# Side-chain substitutions in a minibinder against a PIN domain nuclease

The target was a PIN domain nuclease from a Bacteroidota toxin-antitoxin system.

Target sequence: MNYILDTHTLIWFMEGDVFLSTNAKTAREDEQNTKYVSTASLWEIAIKISLGKLLLKKPLEEFLDNLSQTNINILPLKFSHFLRISKLEFIHKDPFDRIIICQSLEENLRIIGKDPNFPAYGVNLFW

Starting binder sequence: QYYEGLSESERREILEGFLQEVFDYFEKGVEYKSEEEAERARRAVRLIRRFFRIMKEAILAEALQ

Folding the sequences together gives this model.
């Protein structure tokens, strides 16, 4: 299965958080699954740390180093993702969520996450 | 030559539209407790803008395929 993680799921995955569903844990552990995270999630994390609105268990540099040692791929942004977000209905305001939704739709990826805003966009949400 | 019939300037406008969405979010969609917090947010957005500028040219080159 080909997945893209939302930002909270990435953090929970990297920190071994008990909030991961059984399905999310299974998807993490199955080596046959291809897992992606958007560069948008990394931007969101860095911004929220600088604002004091997010605290990671480890410093950001160590978090990124640990991420590089996983089988999670960083999904680059393409023009098609920006074209889609320019036409995407404003159901909610978070631009990082909105571009991740666009990547999910354009690249045909299931989103691992539980954000209640996502189903309204018609994405394939997995939790 | 054109992605979905769009000119180069139209493609650039679409990419700049996303950056404007991020900027508007941090200016209008987030409440800050102090000027210090707001200044940190503006610095973070400026760094995203600089990184986005570098990435924009690669994205536009890919779109011309």
């Amino acid at each position: 299965m080909n997945y893209i993680l939302d930002t909270h799921t990435l953090i929970w995955f990297m920190e071994g958080d008990v909030f991961l569903s059984t399905n999310a844990k299974t998807a993490r552990e199955d080596e046959q699954n291809t897992k992606y995270v958007s560069t948008a999630s990394l931007w969101e994390i860095a911004i929220k740390i600088s604002l004091g609105k997010l605290l990671l268990k480890k410093p950001l540099e160590e978090f990124l180093d640990n991420l590089s040692q996983t089988n999670i791929n960083i999904l680059p942004l393409k023009f098609s993702h920006f074209l889609r977000i320019s036409k995407l209905e404003f159901i909610h305001k978070d631009p990082f969520d909105r571009i991740i939704i666009c990547q999910s739709l354009e690249e045909n990826l299931r989103i691992i996450g539980k954000d209640p805003n996502f189903p309204a966009y018609g994405v394939n949400l997995f939790w | 030559q054109y992605y979905e019939g769009l000119s180069e300037s139209e493609r650039r406008e679409i990419l700049e539209g996303f950056l404007q969405e991020v900027f508007d979010y941090f200016e209008k969609g987030v409440e800050y407790k102090s000027e210090e917090e707001a200044e940190r947010a503006r610095r973070a957005v400026r760094l995203i803008r600089r990184f986005f500028r570098i990435m924009k040219e690669a994205i536009l080159a890919e779109a011309l395929q």

All structures and effects described here were predicted computationally rather than measured, and real binding may differ.

## Helix 1 and the target's W43

The first mutant carried Y25Q in helix 1, where the binder's tyrosine lay against target D94 and P95. Against the starting design, which served as the initial reference, it lost heavily on predicted affinity. It could not be placed reliably on the target, suggesting that a polar amide was a poor substitute for the ring's nonpolar surface.

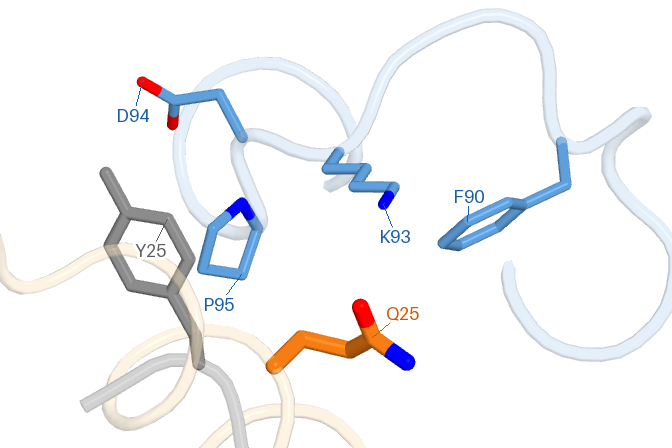
Y25Q near target F90, K93, D94 and P95, with the old side chain gray, the new one orange and target residues blue. In every panel, a dashed line is a polar contact in that particular model; the text follows the consensus of the predictions, so the two can differ.

R11M replaced a helix 1 arginine that rested on target F79. Its predicted effect on binding was favorable, and it became the reference. Methionine kept that contact, while binder Y3 gained a hydrogen bond to the target's S80 backbone and binder I59 reached target K78. An uncharged side chain probably suited the aromatic ring better.

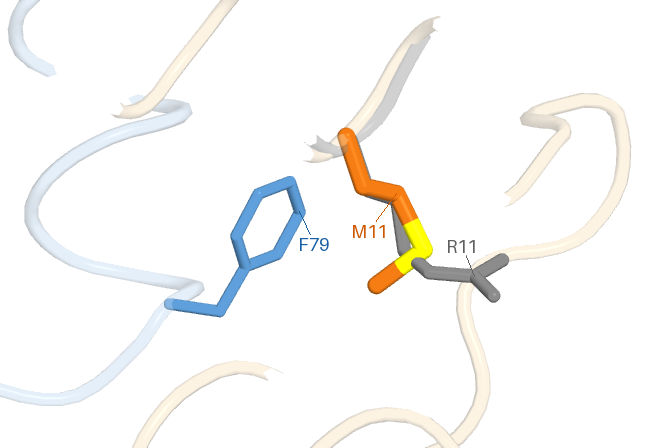
R11M beside target F79.

F51T changed a helix 2 residue that had no persistent contact with the target. There was reason to expect neither stronger nor weaker binding, so the reference stood. Threonine touched target W43, but binder R40 lost its hydrogen bond to the target's S50 backbone, perhaps offsetting the gain.

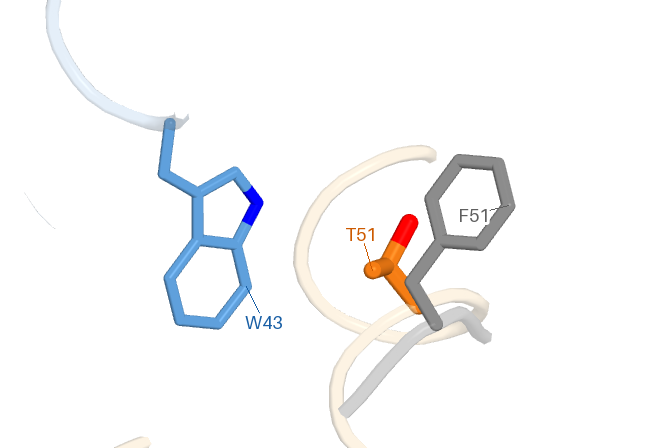
F51T beside target W43.

Y25M replaced the tyrosine that now contacted target K93, D94 and P95. Against the reference, it likely tied on predicted binding and was not kept. Methionine held on to D94 and P95 and exchanged K93 for target F96. Set beside the glutamine result, this suggested that the position needed hydrophobic bulk more than an aromatic ring.

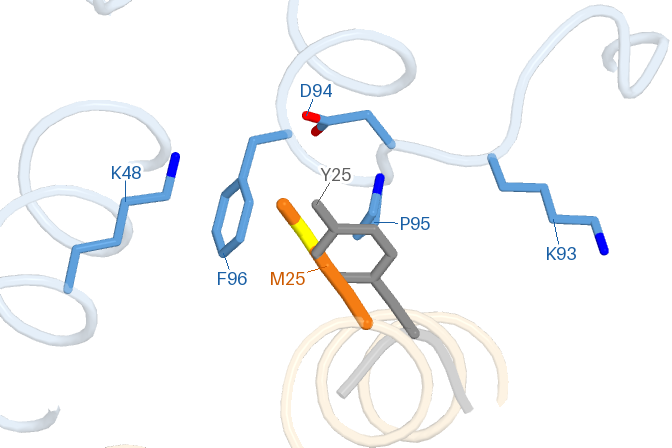
Y25M among target K48, K93, D94, P95 and F96.

## Around the target's F79, F82 and P95

I14H and A44L came together. In helix 1, I14 sat against target F79, F82 and L83, while A44 in helix 2 only grazed target S50. The mutant fell far behind the reference on predicted affinity. Histidine hydrogen-bonded to target S86 but lost F82, and leucine reached target I47, S50 and L51. A polar ring in a hydrophobic patch or crowding by leucine could have been responsible, but neither was tested alone.

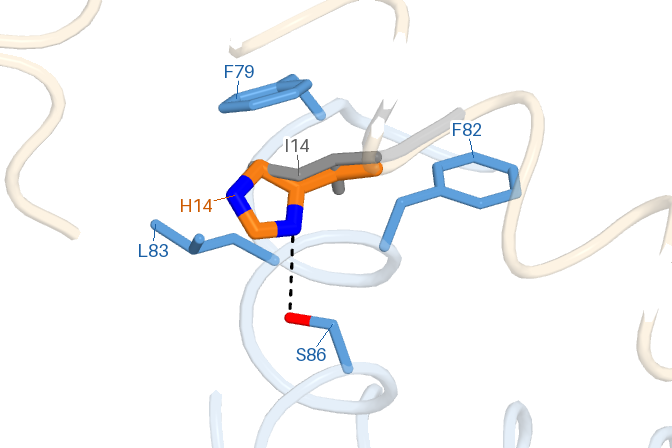
I14H with target F79, F82, L83 and S86.

R40Y and I59W both altered helix 2, where R40 hydrogen-bonded to the target's S50 backbone and I59 contacted target L77, K78, F79 and F82. Their computed effect on binding was strongly unfavorable. Tyrosine lost the hydrogen bond and merely brushed target L51. Tryptophan reached target W43 and bonded to the L77 backbone, but left K78 and F79. Either residue's losses might have outweighed the new contacts.

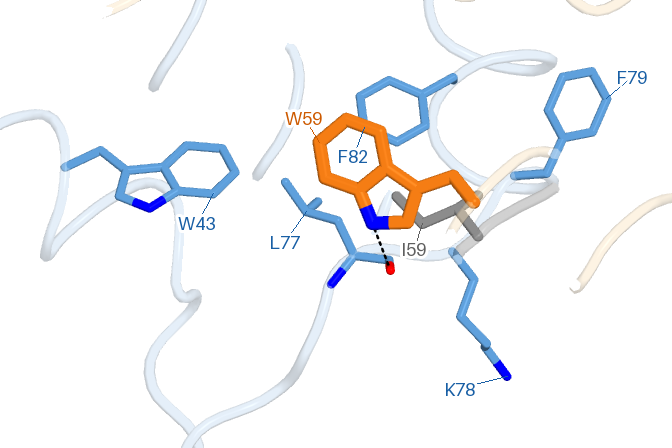
I59W with target W43, L77, K78, F79 and F82.

Y3M changed the binder's N-terminal loop, where tyrosine touched target F79, S80 and L83 and hydrogen-bonded to the S80 backbone. There was reason to expect weaker binding. Methionine retained only F79, and binder I59 lost target K78. The flexible chain apparently covered less of this surface, and it had no hydroxyl to donate a hydrogen bond.

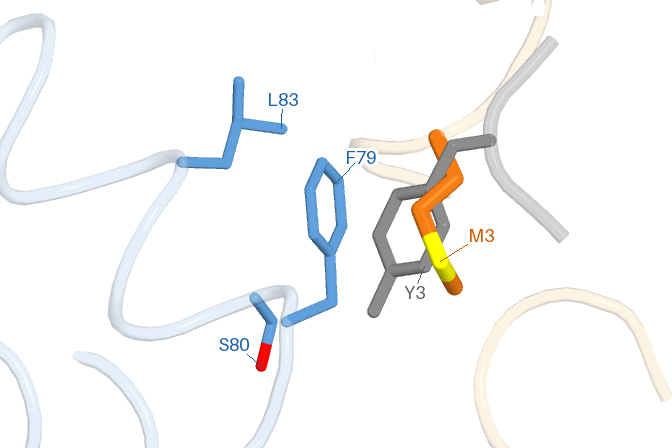
Y3M beside target F79, S80 and L83.

F18Y and E21R were paired in helix 1. F18 nestled among target F82, I85, P95 and I99, while E21 touched target F90 and P95 and formed a salt bridge with R98. Against the reference, the pair likely lost on modelled binding. Tyrosine preserved the ring's contacts and added a hydrogen bond to the P95 backbone, whereas arginine put a positive charge near target R98. Repulsion was a plausible cause, though burying a hydroxyl might also have carried a cost.

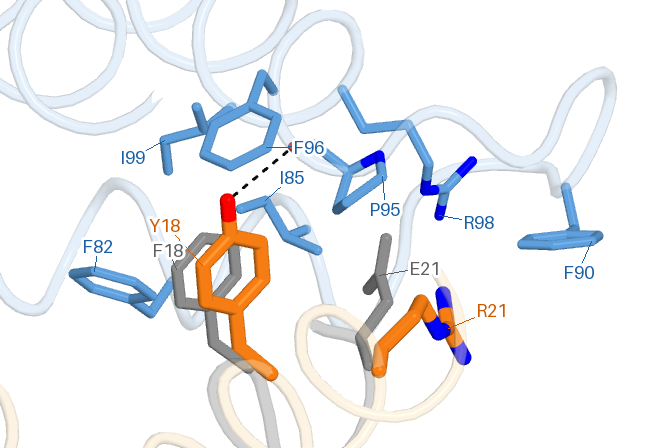
F18Y and E21R with target F82, I85, F90, P95, F96, R98 and I99.

M11W replaced the binder methionine lying on target F79. This mutant lost to the reference by a wide margin on predicted affinity. No dependable bound arrangement emerged, possibly because the rigid indole was too large for the space.

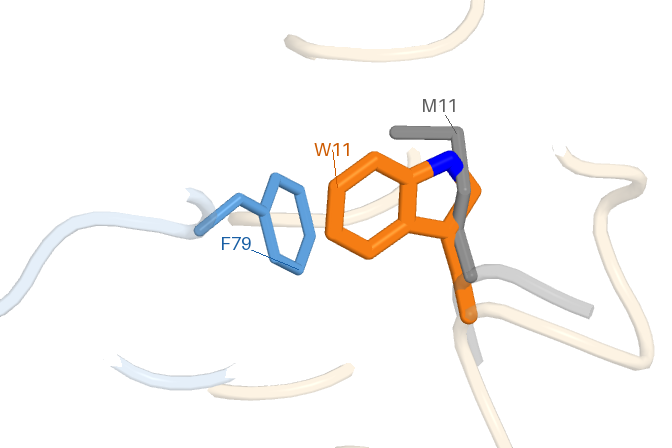
M11W beside target F79.

I14W and M55F changed one residue in each helix: I14 contacted target F79, F82 and L83, and M55 touched target W43. The predicted effect on binding was severely unfavorable. The binder's placement became uncertain. Overpacking seemed plausible, but could not be assigned to either substitution.

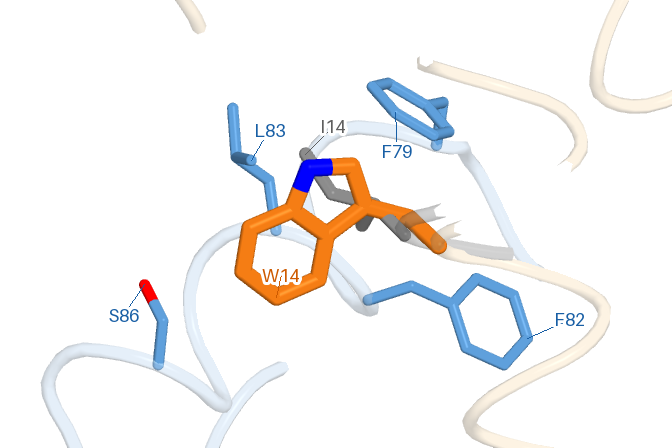
I14W with target F79, F82, L83 and S86.

Y25K was combined with E37F. Binder Y25 lay against target K93, D94 and P95, while E37 in helix 2 skimmed target L51 and K53. There was reason to expect much weaker binding, leaving R11M as the only retained substitution. The complex could not be modelled with confidence. Losing hydrophobic character at position 25 would fit the glutamine and methionine results, although E37F may have contributed.

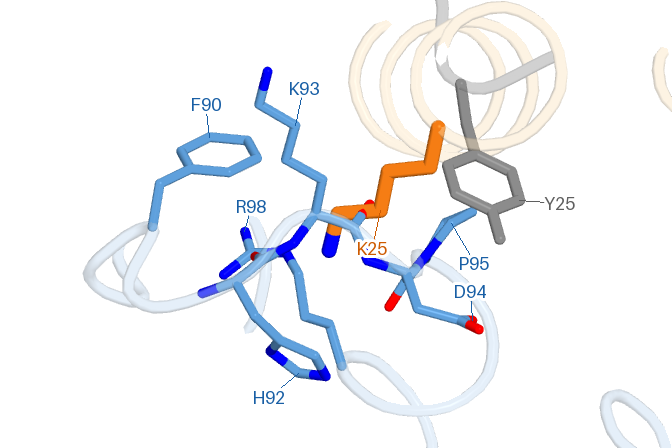
Y25K, laid onto the earlier design's pose, near target F90, H92, K93, D94, P95 and R98.

## The interface margins and the target's K93 and W43

F23I altered a helix 1 residue with no lasting target contact. Against the reference, it likely won on predicted binding, and it was carried forward. Isoleucine also stayed off the target. Binder I14 gained target S86 and binder A44 gained target L51, while binder Y3 lost target S80 and L83. These shifts did not clearly explain the gain, which may have come from packing within the binder.

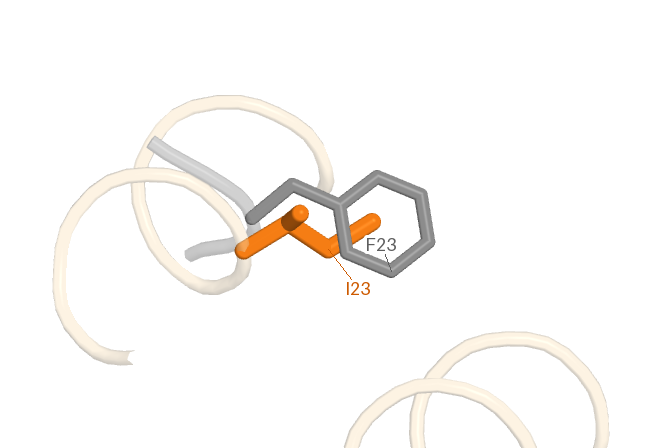
F23I, with no target residue close enough to be drawn.

K28E reversed a charge in the loop between the binder's helices, where lysine had no regular target partner. The mutant tied with the reference on predicted affinity and was set aside. Glutamate formed a salt bridge with target K93, but binder E37 lost its bridge to target K53, so the two changes may have cancelled.

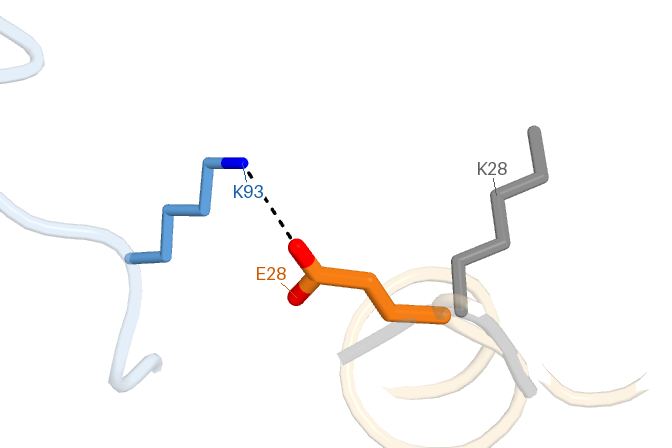
K28E beside target K93.

K28E and F51T were then combined, replacing the unpartnered loop lysine and a phenylalanine that now just grazed target W43. Their computed effect on binding was favorable, and both joined the reference. Glutamate bridged to target K93, and threonine both touched and hydrogen-bonded to W43. Binder V22, Y25 and L47 also gained target W43, F96 and I47, respectively. Each substitution had tied alone, so small benefits may have added up, although F51T had been tested before F23I was present.

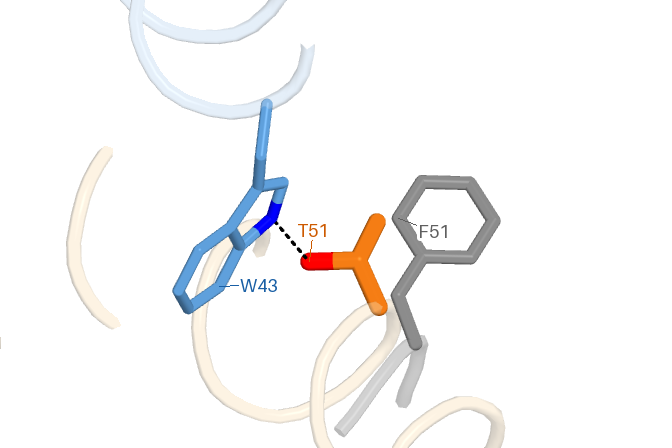
F51T with target W43.

## Contacts with the target's F79 and R98

S9E and I59V changed a helix 1 serine without a steady target partner and the helix 2 isoleucine on target F79 and F82. There was reason to expect essentially unchanged binding, and neither was kept. Glutamate stayed clear of the target and valine retained both rings, suggesting that a smaller branched side chain sufficed.

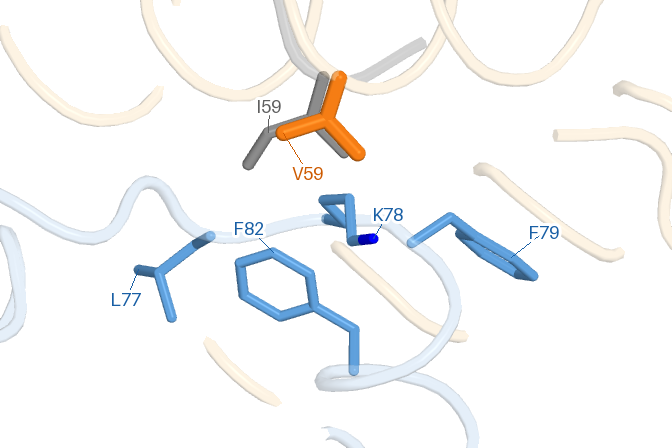
I59V with target L77, K78, F79 and F82.

E21M replaced the binder glutamate that touched target F90 and P95 and paired with R98. It likely tied on predicted binding, leaving the reference unchanged. Methionine kept only P95, so the salt bridge appeared dispensable. The earlier loss with F18Y and E21R therefore probably involved more than breaking that bridge.

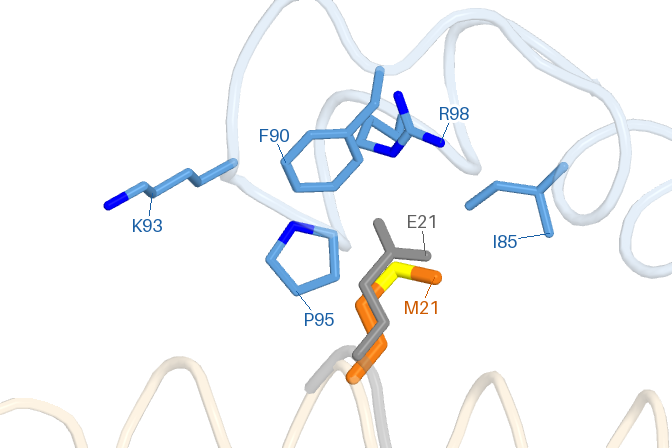
E21M among target I85, F90, K93, P95 and R98.

M11T and E28Y replaced the binder's partners for target F79 and K93, respectively. The mutant drew level with the reference on predicted affinity and was not adopted. Threonine still touched F79, while tyrosine made no stable target contact. A new hydrogen bond from binder E62 to the target's F79 backbone may have compensated for the missing salt bridge.

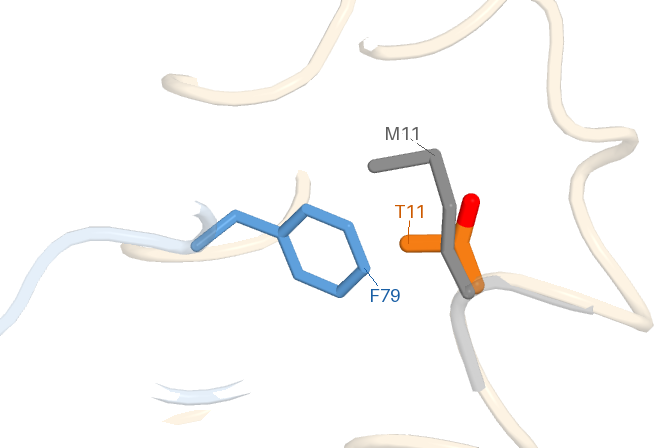
M11T beside target F79.

## The interface as a whole

The best design carried R11M, F23I, K28E and F51T. It was predicted to bind far better than the start, with a confidently modelled interface.

Final binder sequence: QYYEGLSESEMREILEGFLQEVIDYFEEGVEYKSEEEAERARRAVRLIRRTFRIMKEAILAEALQ

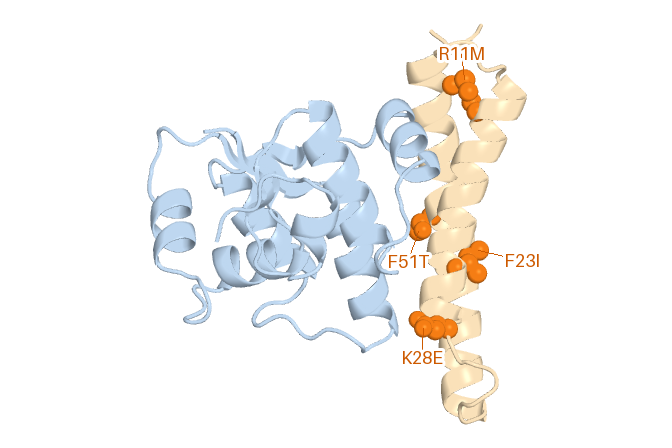
The final complex, with the target pale blue, the binder pale orange and side chains that differ from the start as orange spheres.

The predictions favored close-fitting hydrophobic coverage of target F79, F82 and L83, supplied by binder M11, I14, L15 and I59, with tyrosine preferred over methionine at position 3. Threonine at 11 and valine at 59 were tolerated within double mutants. Around target P95, binder F18, V22 and Y25 carried the packing, and position 25 did best with a sizeable, largely nonpolar side chain, either tyrosine or methionine. Binder F26 and I48 covered target I47, though neither was varied.

At the margins, the predictions favored isoleucine at binder position 23 and the combination of E28 facing target K93 with T51 facing target W43. Binder position 21 accepted glutamate or methionine. The clearest things to avoid were glutamine at 25 and tryptophan at 11. Double mutants also argued, less directly, against lysine at 25, histidine or tryptophan at 14, tryptophan at 59, and a positive charge beside target R98.